# Side-chain edits to an antibody against a *Sphingomonas* protein

Target sequence: MASVDFDIPHELGQAEARRRIEQGLPKLEAHIPGGGQVQSEWPADDRLMLTIIAMGQTVKADMNIADRAITGTVAIPMMLSMMAGPISEFVKTSAEKMLAKA

Starting antibody Fv: VH: EVQLVESGGGLVKPGGSLRLSCAASGYTVIDHKTHWVRQAPGKGLEWIGYIIALIGLVHYNEKFKTRFTISVDKAKNSAYLQMNSLRAEDTAVYYCTRSKIFFRKFDYWGQGTLVTVSS VL: DIQMTQSPSSLSASVGDRVTITCRASEDIDELLAWYQQKPGKVPKLLIYDADFLQTGVPSRFSGTGSGTDYTLTISSLQPEDVATYFCQQGGKNPLTFGQGTKLEIK

Predicted complex (target, then binder):
């Protein structure tokens, strides 16, 4: 397992950041090369867990949505370890776009 | 500076074959999807497909899948479009363009190479 | 395949006018829509992505909006250099498809 950590600052507050992230989650499946599935769950108000199935592999993200940042980790299977850089860029860019959109 | 340059266009007879090249500079093709898009005279843009060099994944518009093949040479930082069984309706300017691996917008385009299929 | 229908096919406007071009998708594309400008004799240039995000280096007079199947490109104050054909492109589903284009001319 490779892993990618991220820390994405914002000034929205926890509730608004969560609302914007939750609004953007349905768009994620369109970005999966070759097609795939995204499943999300919210084990707490400030915690999001994503399960992403792509190219026969499972990628998991676990993140905390706080008042001033979204932080977390993406666990990447060994077969996709070369994708760690592109995945890191995608997580950062996608979160920033979701947070920018009211 | 990011640049894509297409080459290999020209005149070919119906039923013929042609290979187009897309030379990239200012970035590595490994970091992006390389797409092929064409524009027939007086017509709109038509997406052909892409390759992700990093993982060898190719995705085609089904319209072209049986006649066209997309490939990459990582050492030359280049992508290719092999076109077989060419028809008059394949006459177009062929562009290569890129998007980030997880994205579906085309931020840089080559200047295109003209393919003319005619007797 | 998702069909993209642009309206109008062509349009003439004066410098300083507000210009609106629409794009309709045959099914929901979840705001995964880009707008391109293609000036005569030039390659396409990305203006707007994901319906309403302005690409770096694009003048702020360009903006996008829309959701579901209906999307709009707006030029708030038309400039002479905006003479071009404008295309929308959906990224919601393969194959990626483009609108037929809108020619914009100055009166």
């Amino acid at each position: 397992m490779a892993s990618v950590d991220f820390d994405i600052p914002h000034e929205l507050g926890q509730a608004e950041a969560r609302r914007r992230i939750e609004q953007g989650l349905p768009k994620l499946e369109a970005h999966i090369p070759g097609g795939g599935q995204v499943q999300s769950e919210w084990p707490a108000d400030d915690r999001l867990m994503l399960t992403i199935i792509a190219m026969g592999q499972t990628v998991k993200a676990d993140m905390n949505i706080a008042d001033r940042a979204i932080t977390g980790t993406v666990a990447i299977p060994m077969m996709l370890s070369m994708m760690a850089g592109p995945i890191s860029e995608f997580v950062k860019t996608s979160a920033e776009k979701m947070l920018a959109k009211a | 500076e990011v640049q894509l340059v297409e080459s290999g266009g020209g005149l070919v007879k119906p039923g013929g074959s042609l290979r187009l090249s897309c030379a990239a500079s200012g970035y590595t093709v490994i970091d992006h999807k390389t797409h092929w898009v064409r524009q027939a005279p007086g017509k709109g843009l038509e997406w052909i497909g892409y390759i992700i060099a990093l993982i060898g994944l190719v995705h085609y518009n089904e319209k072209f899948k049986t006649r066209f093949t997309i490939s990459v040479d990582k050492a030359k930082n280049s992508a290719y479009l092999q076109m077989n069984s060419l028809r008059a309706e394949d006459t177009a300017v062929y562009y290569c363009t890129r998007s980030k691996i997880f994205f579906r917008k085309f931020d840089y385009w080559g200047q295109g190479t003209l393919v003319t299929v005619s007797s | 395949d998702i069909q993209m229908t642009q309206s109008p096919s062509s349009l003439s406007a004066s410098v300083g006018d507000r210009v609106t071009i629409t794009c309709r998708a045959s099914e929901d594309i979840d705001e995964l829509l880009a707008w391109y400008q293609q000036k005569p004799g030039k390659v396409p240039k990305l203006l707007i992505y994901d319906a309403d995000f302005l690409q770096t280096g694009v003048p702020s007079r360009f903006s996008g909006t829309g959701s579901g199947t209906d999307y709009t490109l707006t030029i708030s104050s038309l400039q002479p250099e905006d003479v071009a054909t404008y295309f929308c492109q959906q990224g919601g589903k393969n194959p990626l498809t483009f609108g037929q284009g809108t020619k914009l001319e100055i009166k």

The target is a polyhydroxyalkanoic acid system family protein from *Sphingomonas*, or possibly one domain of it. The site combines helical residues (Pro26, Lys27, Ala30, His31, Met82, Met83, Pro86, Ile87, Glu89, Phe90 and Lys97) with loop residues (Pro33, Gly34, Met55 and Lys101). At the start, the antibody's heavy chain covers the largely nonpolar middle, while its light chain faces the lysines.

Heavy- and light-chain residues carry the prefixes H: and L:, target residues carry none, and numbering runs sequentially along each chain. Every structure and outcome here is a computed prediction, not a laboratory measurement.

## Trial 1: H:His59→Phe

H:His59, in CDR-H2, only grazes Gly34. With phenylalanine in its place, the design is a comparable predicted binder, and the edit is not kept. The new ring rests against Gly34, but a glycine offers little surface to bury, which may be why the closer contact adds nothing evident.

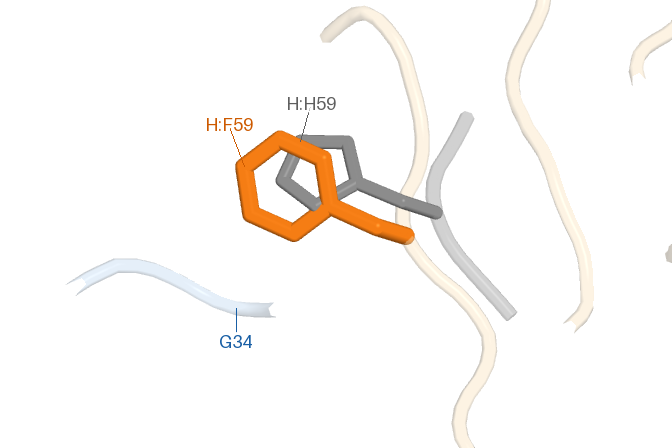
H:His59→Phe beside Gly34, with the old side chain in gray, the new one in orange and the target in blue. Here and below, any dashes link polar atoms that lie close in one sampled model; the text goes by what most predictions agree on, which may be fewer bonds.

## Trial 2: H:Val29→Ile

This edit enlarges a CDR-H1 residue that has no lasting contact with the target. Predicted binding stays level, so valine remains. Isoleucine makes no stable contact either, and its extra carbon presumably lies outside the interface.

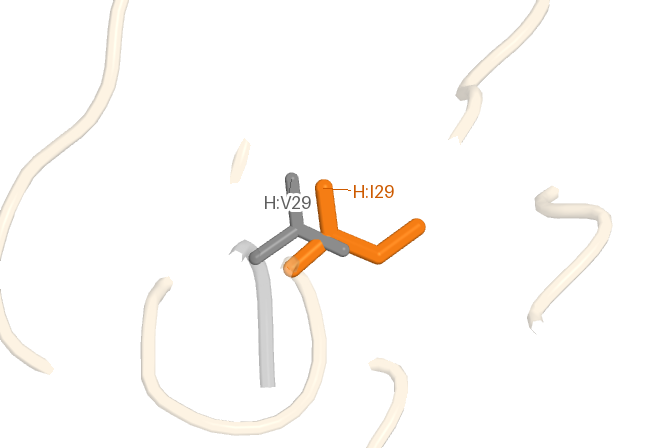
H:Val29→Ile, with no target residue near enough to draw.

## Trial 3: H:Tyr50→Val/L:Phe53→Asp

H:Tyr50 brushes Pro33 and Gly34 from CDR-H2, while L:Phe53 lies against Lys97 from CDR-L2. The double edit gives a similar predicted binder and is set aside. Valine loses touch with the target, and aspartate forms a salt bridge with Lys97. A lysine can accept either a ring along its hydrocarbon stem or an acid at its tip, although opposing effects of the two edits could also cancel.

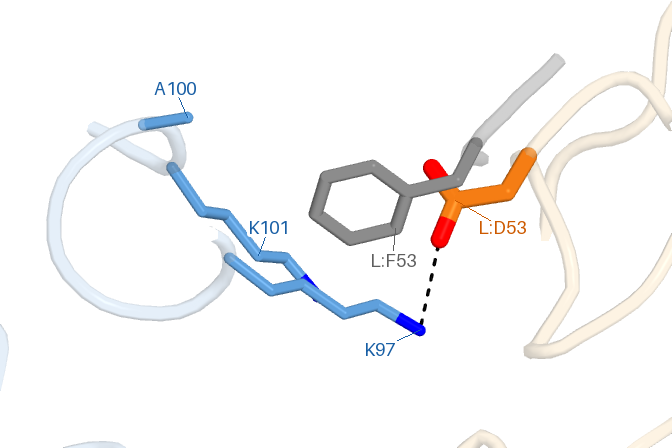
L:Phe53→Asp with Lys97, Ala100 and Lys101.

## Trial 4: H:Ile55→Leu

H:Ile55 sits in CDR-H2 against Met55, Met82 and Met83. Its isomer makes an equivalent predicted binder, and isoleucine stays. Leucine trades Met82 for Pro33, while H:Ile101 picks up Met83. The flexible methionine side chains probably accommodate either branching pattern.

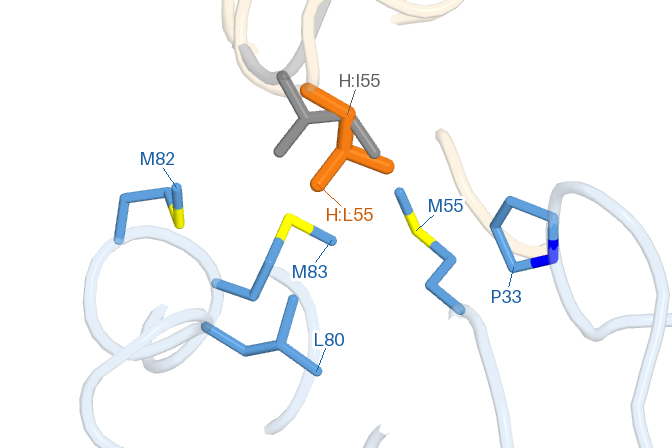
H:Ile55→Leu among Pro33, Met55, Leu80, Met82 and Met83.

## Trial 5: L:Asp30→Leu

In CDR-L1, L:Asp30 leans on Lys27 without forming a salt bridge. The leucine variant is a better predicted binder and becomes the best design so far. Leucine keeps the Lys27 contact and extends to Pro26. A proline ring and a lysine stem together offer a nonpolar surface, which likely suits leucine better than a carboxylate, especially as neighbouring L:Glu31 already pairs with the charge of Lys27 in the starting design.

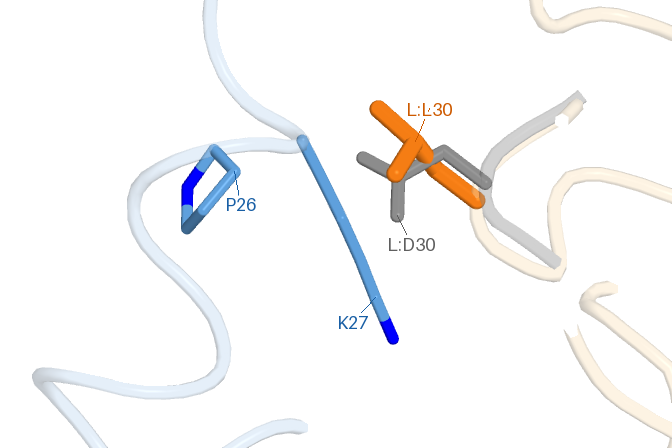
L:Asp30→Leu next to Pro26 and Lys27.

## Trial 6: L:Asp50→Pro

L:Asp50, in CDR-L2, forms a salt bridge with Lys97. Proline here yields a poorer predicted binder and is rejected. It has no stable target contact, and Lys101 also loses its salt bridge with L:Glu31 and its contact with L:Phe53. Removing the charge partner of Lys97 is a likely cause, and the constrained backbone of proline may also disturb the loop.

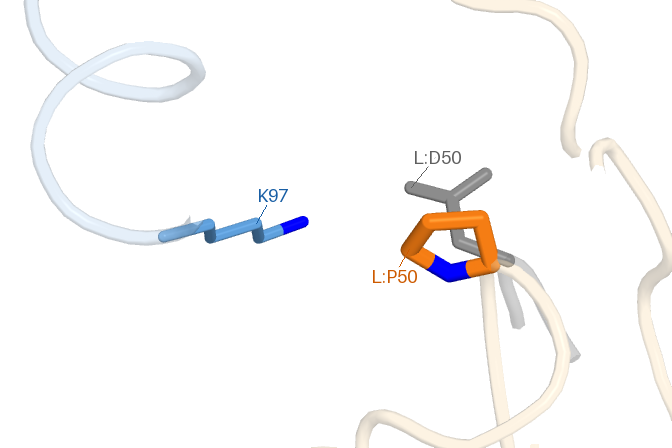
L:Asp50→Pro near Lys97.

## Trial 7: H:Tyr50→Leu

H:Tyr50, with its faint contact to Pro33 and Gly34, is now changed alone. The result is a poorer predicted binder, so tyrosine is retained. Leucine makes no lasting target contact, while L:Asp50 gains packing against Lys97. The contacts do not explain the decline, since valine also lost touch in trial 3 without a net cost, albeit alongside another edit.

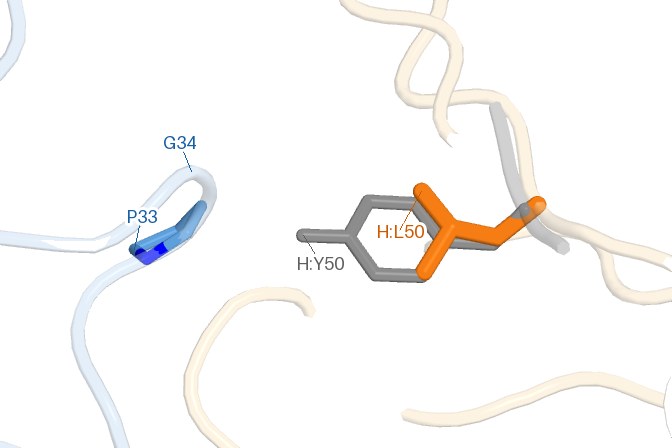
H:Tyr50→Leu near Pro33 and Gly34.

## Trial 8: H:Leu54→Trp

H:Leu54 nestles against Met82 and Met83 from CDR-H2. With tryptophan, the design is a much poorer predicted binder, and the edit is dropped. The indole touches Leu80 and Met83 but not Met82. Adjacent H:Ile55 loses both Met82 and Met83, although H:Ile101 gains the latter. The large ring appears to spoil the fit of its neighbour, so greater hydrophobic bulk need not mean better packing.

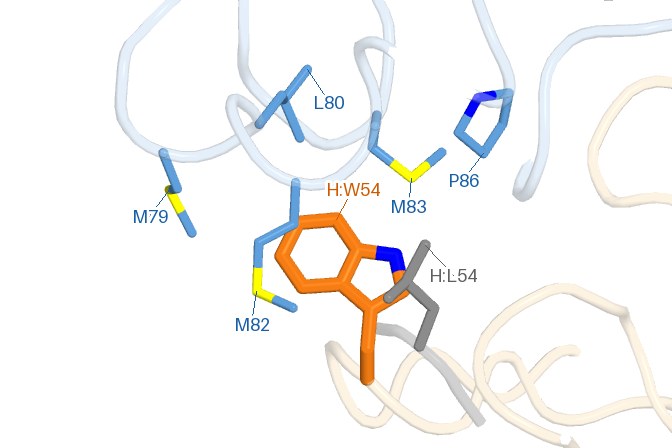
H:Leu54→Trp with Met79, Leu80, Met82, Met83 and Pro86.

## Trial 9: H:Ile55→Val/L:Phe53→Leu

Both side chains shrink: H:Ile55 against Met55, Met82 and Met83, and L:Phe53 against Lys97 and Lys101. The variant is neither a better nor a poorer predicted binder and is not adopted. Valine preserves the methionine contacts. Leucine keeps Lys97 but not Lys101, which also loses its salt bridge with L:Glu31. This suggests some latitude at both positions and around Lys101.

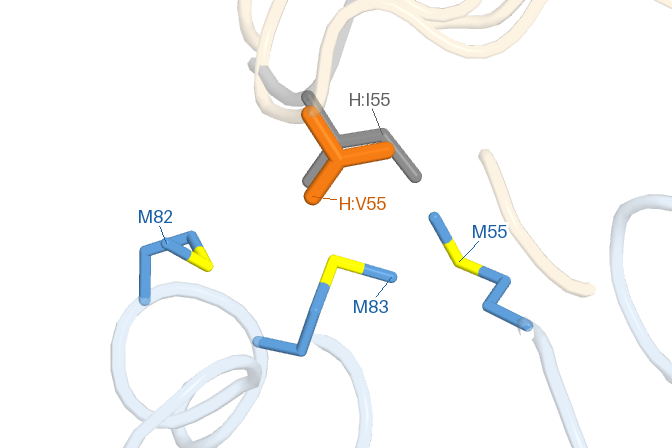
H:Ile55→Val against Met55, Met82 and Met83.

## Trial 10: H:Phe103→Tyr

This edit adds a hydroxyl to a CDR-H3 ring that touches Phe90 and Thr93. It leaves predicted binding essentially unchanged and is not carried forward. Tyrosine retains Phe90, loses Thr93 and finds no hydrogen-bond partner on the target, so the hydroxyl seems to contribute little.

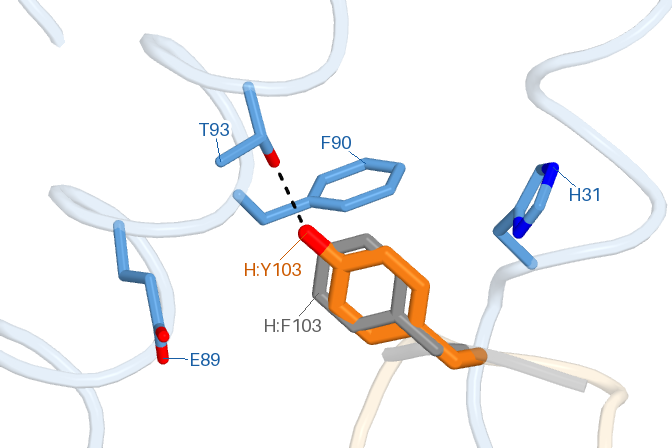
H:Phe103→Tyr with His31, Glu89, Phe90 and Thr93.

## Trial 11: H:Leu54→Arg/L:Leu30→Phe

H:Leu54 contacts Met82 and Met83, and L:Leu30 contacts Pro26 and Lys27. Replacing both produces a poorer predicted binder, and the leucines stay. Each new residue keeps the old partners, with arginine also reaching Pro86, but Lys101 parts from L:Glu31, L:Asp52 and L:Phe53. An unpaired charge among methionines may be costly, or the larger side chains may shift the antibody. Neither edit can be singled out.

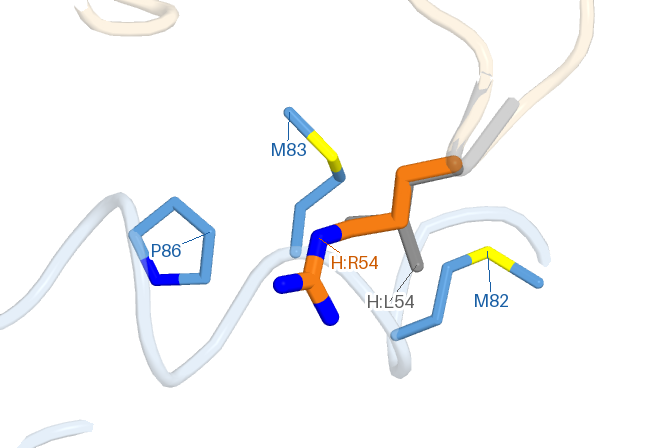
H:Leu54→Arg with Met82, Met83 and Pro86.

## Trial 12: H:Arg104→Met/H:Lys105→Phe

In CDR-H3, H:Arg104 rests on Ala30 and hydrogen-bonds to its backbone, whereas H:Lys105 has no stable target contact. Together the edits make a better predicted binder, which is now the best design so far. Methionine settles against His31, phenylalanine stays clear of the target, and H:Phe102 loses its backbone hydrogen bond to His31.

The gain thus comes despite lost hydrogen bonds. Shedding positive charge near a lysine-rich site may help, as may the new packing or a change in loop shape, but the credit belongs to the pair.

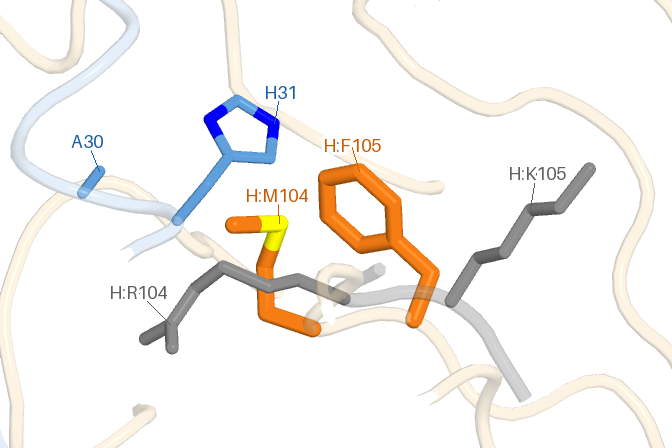
H:Arg104→Met/H:Lys105→Phe with Ala30 and His31.

## Trial 13: L:Asp50→Trp/L:Gly91→Val

L:Asp50 holds its salt bridge with Lys97, while L:Gly91, in CDR-L3, only skims Ala30. This combination is a much poorer predicted binder and is discarded. Tryptophan spreads over His31, Thr93, Ser94 and Lys97, with hydrogen bonds to His31 and Lys97, but the salt bridge is gone. H:Met104 loses His31, H:Lys100 gains packing on Glu89, and valine still barely reaches Ala30.

As in trial 6, a decline accompanies removal of the acid, suggesting that broader contact cannot replace the charge pair. Crowding by tryptophan, or the loss of a flexible glycine, may also contribute.

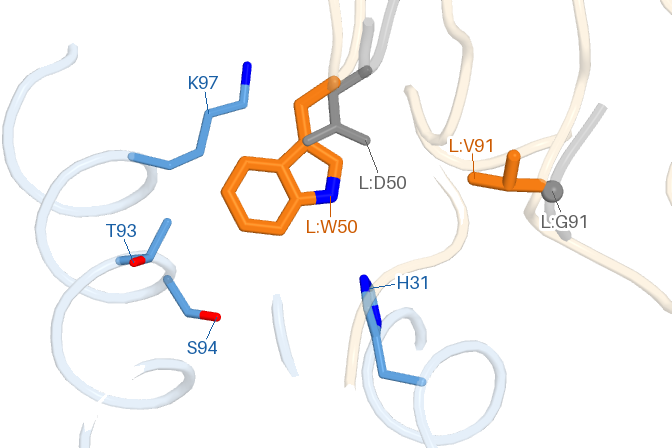
L:Asp50→Trp/L:Gly91→Val with His31, Thr93, Ser94 and Lys97.

## Trial 14: H:Phe103→Glu

In the best design so far, H:Phe103 no longer contacts the target consistently. Glutamate gives a better predicted binder and is carried forward. It forms a salt bridge with Lys97, while H:Phe102 regains its backbone hydrogen bond to His31 and L:Asp50 adds one to Lys101. The likely benefit is that a poorly engaged ring gives way to a complementary charge, so that both chains now pair with Lys97.

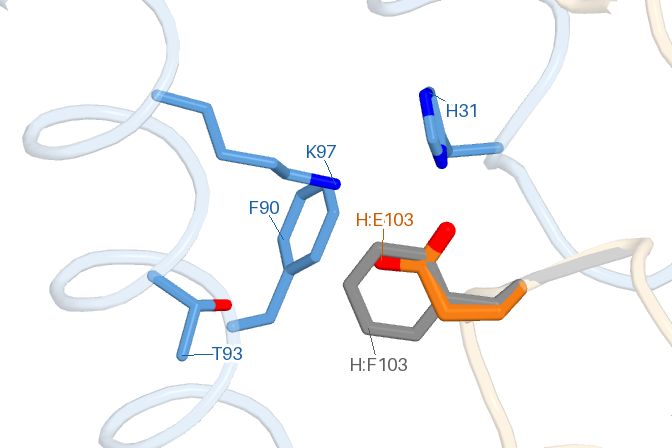
H:Phe103→Glu with His31, Phe90, Thr93 and Lys97.

## Trial 15: H:Glu103→Arg

This edit reverses the charge of H:Glu103, the heavy-chain partner of Lys97. The design becomes a poorer predicted binder, and glutamate is kept. Arginine lies against Phe90 and hydrogen-bonds to Thr93 and Ser94, but brings positive charge close to Lys97, and L:Asp50 loses its backbone hydrogen bond to Lys101. Exchanging attraction for repulsion probably outweighs the new contacts.

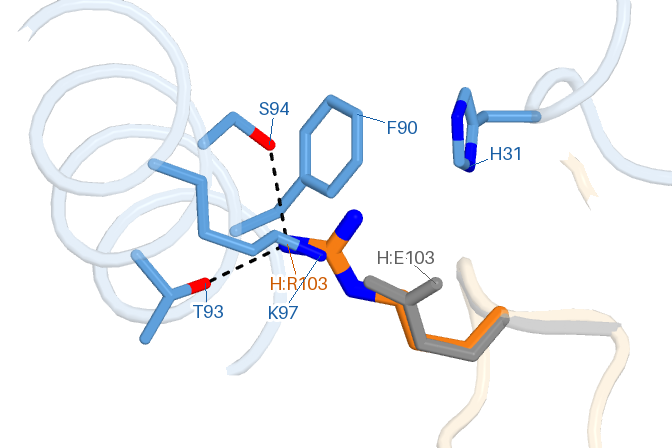
H:Glu103→Arg with His31, Phe90, Thr93, Ser94 and Lys97.

## The resulting design

The best design overall comes from trial 14 and carries L:Asp30→Leu/H:Arg104→Met/H:Lys105→Phe/H:Phe103→Glu. It is a much better predicted binder than the starting antibody, and its interface is modelled with confidence.

Final sequence: VH: EVQLVESGGGLVKPGGSLRLSCAASGYTVIDHKTHWVRQAPGKGLEWIGYIIALIGLVHYNEKFKTRFTISVDKAKNSAYLQMNSLRAEDTAVYYCTRSKIFEMFFDYWGQGTLVTVSS VL: DIQMTQSPSSLSASVGDRVTITCRASEDILELLAWYQQKPGKVPKLLIYDADFLQTGVPSRFSGTGSGTDYTLTISSLQPEDVATYFCQQGGKNPLTFGQGTKLEIK

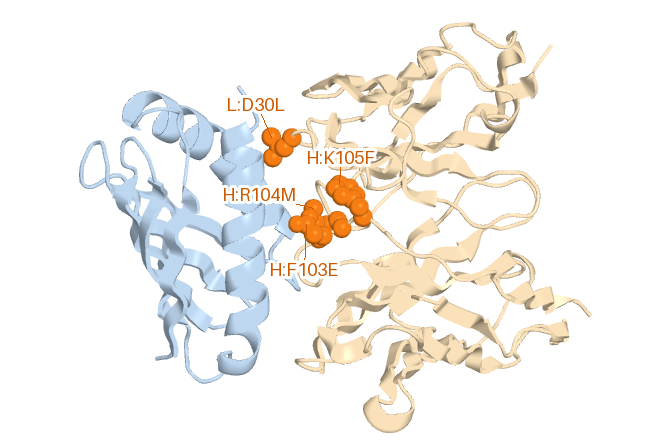
The final complex, with the target in pale blue, the antibody in pale orange and side chains that differ from the start as orange spheres.

## What the target wants from a binder

The predictions favor a nonpolar centre flanked by acids. H:Phe102, never edited, lies against Pro33, Met83, Pro86, Ile87 and Phe90. Around it, H:Ile52 and H:Leu57 cover Pro33, H:Ile101 covers Pro86, and H:Leu54 and H:Ile55 meet the methionines. Medium-sized aliphatic side chains suit this patch: leucine is preferred at H:54, while H:55 appears to accept isoleucine, leucine or valine. H:Tyr50, which hydrogen-bonds to the Gly34 backbone in the final model, is worth retaining.

At Lys97, the predictions favor acids at both L:50 and H:103. L:Glu31 pairs with Lys27 and Lys101, and L:Asp52 with Lys101, while L:53 seems permissive. Proximity to a lysine does not always call for an acid, however: leucine outperforms aspartate at L:30, against Pro26 and Lys27. In CDR-H3, methionine at H:104 and phenylalanine at H:105 are favored as a pair over the original basic residues.

The changes to avoid, according to these predictions, are removing the acid at L:50, placing positive charge beside Lys97, putting tryptophan at H:54 or leucine at H:50, and combining arginine at H:54 with phenylalanine at L:30. Across the site, matching the local charge and shape appears to matter more than simply touching more of the target.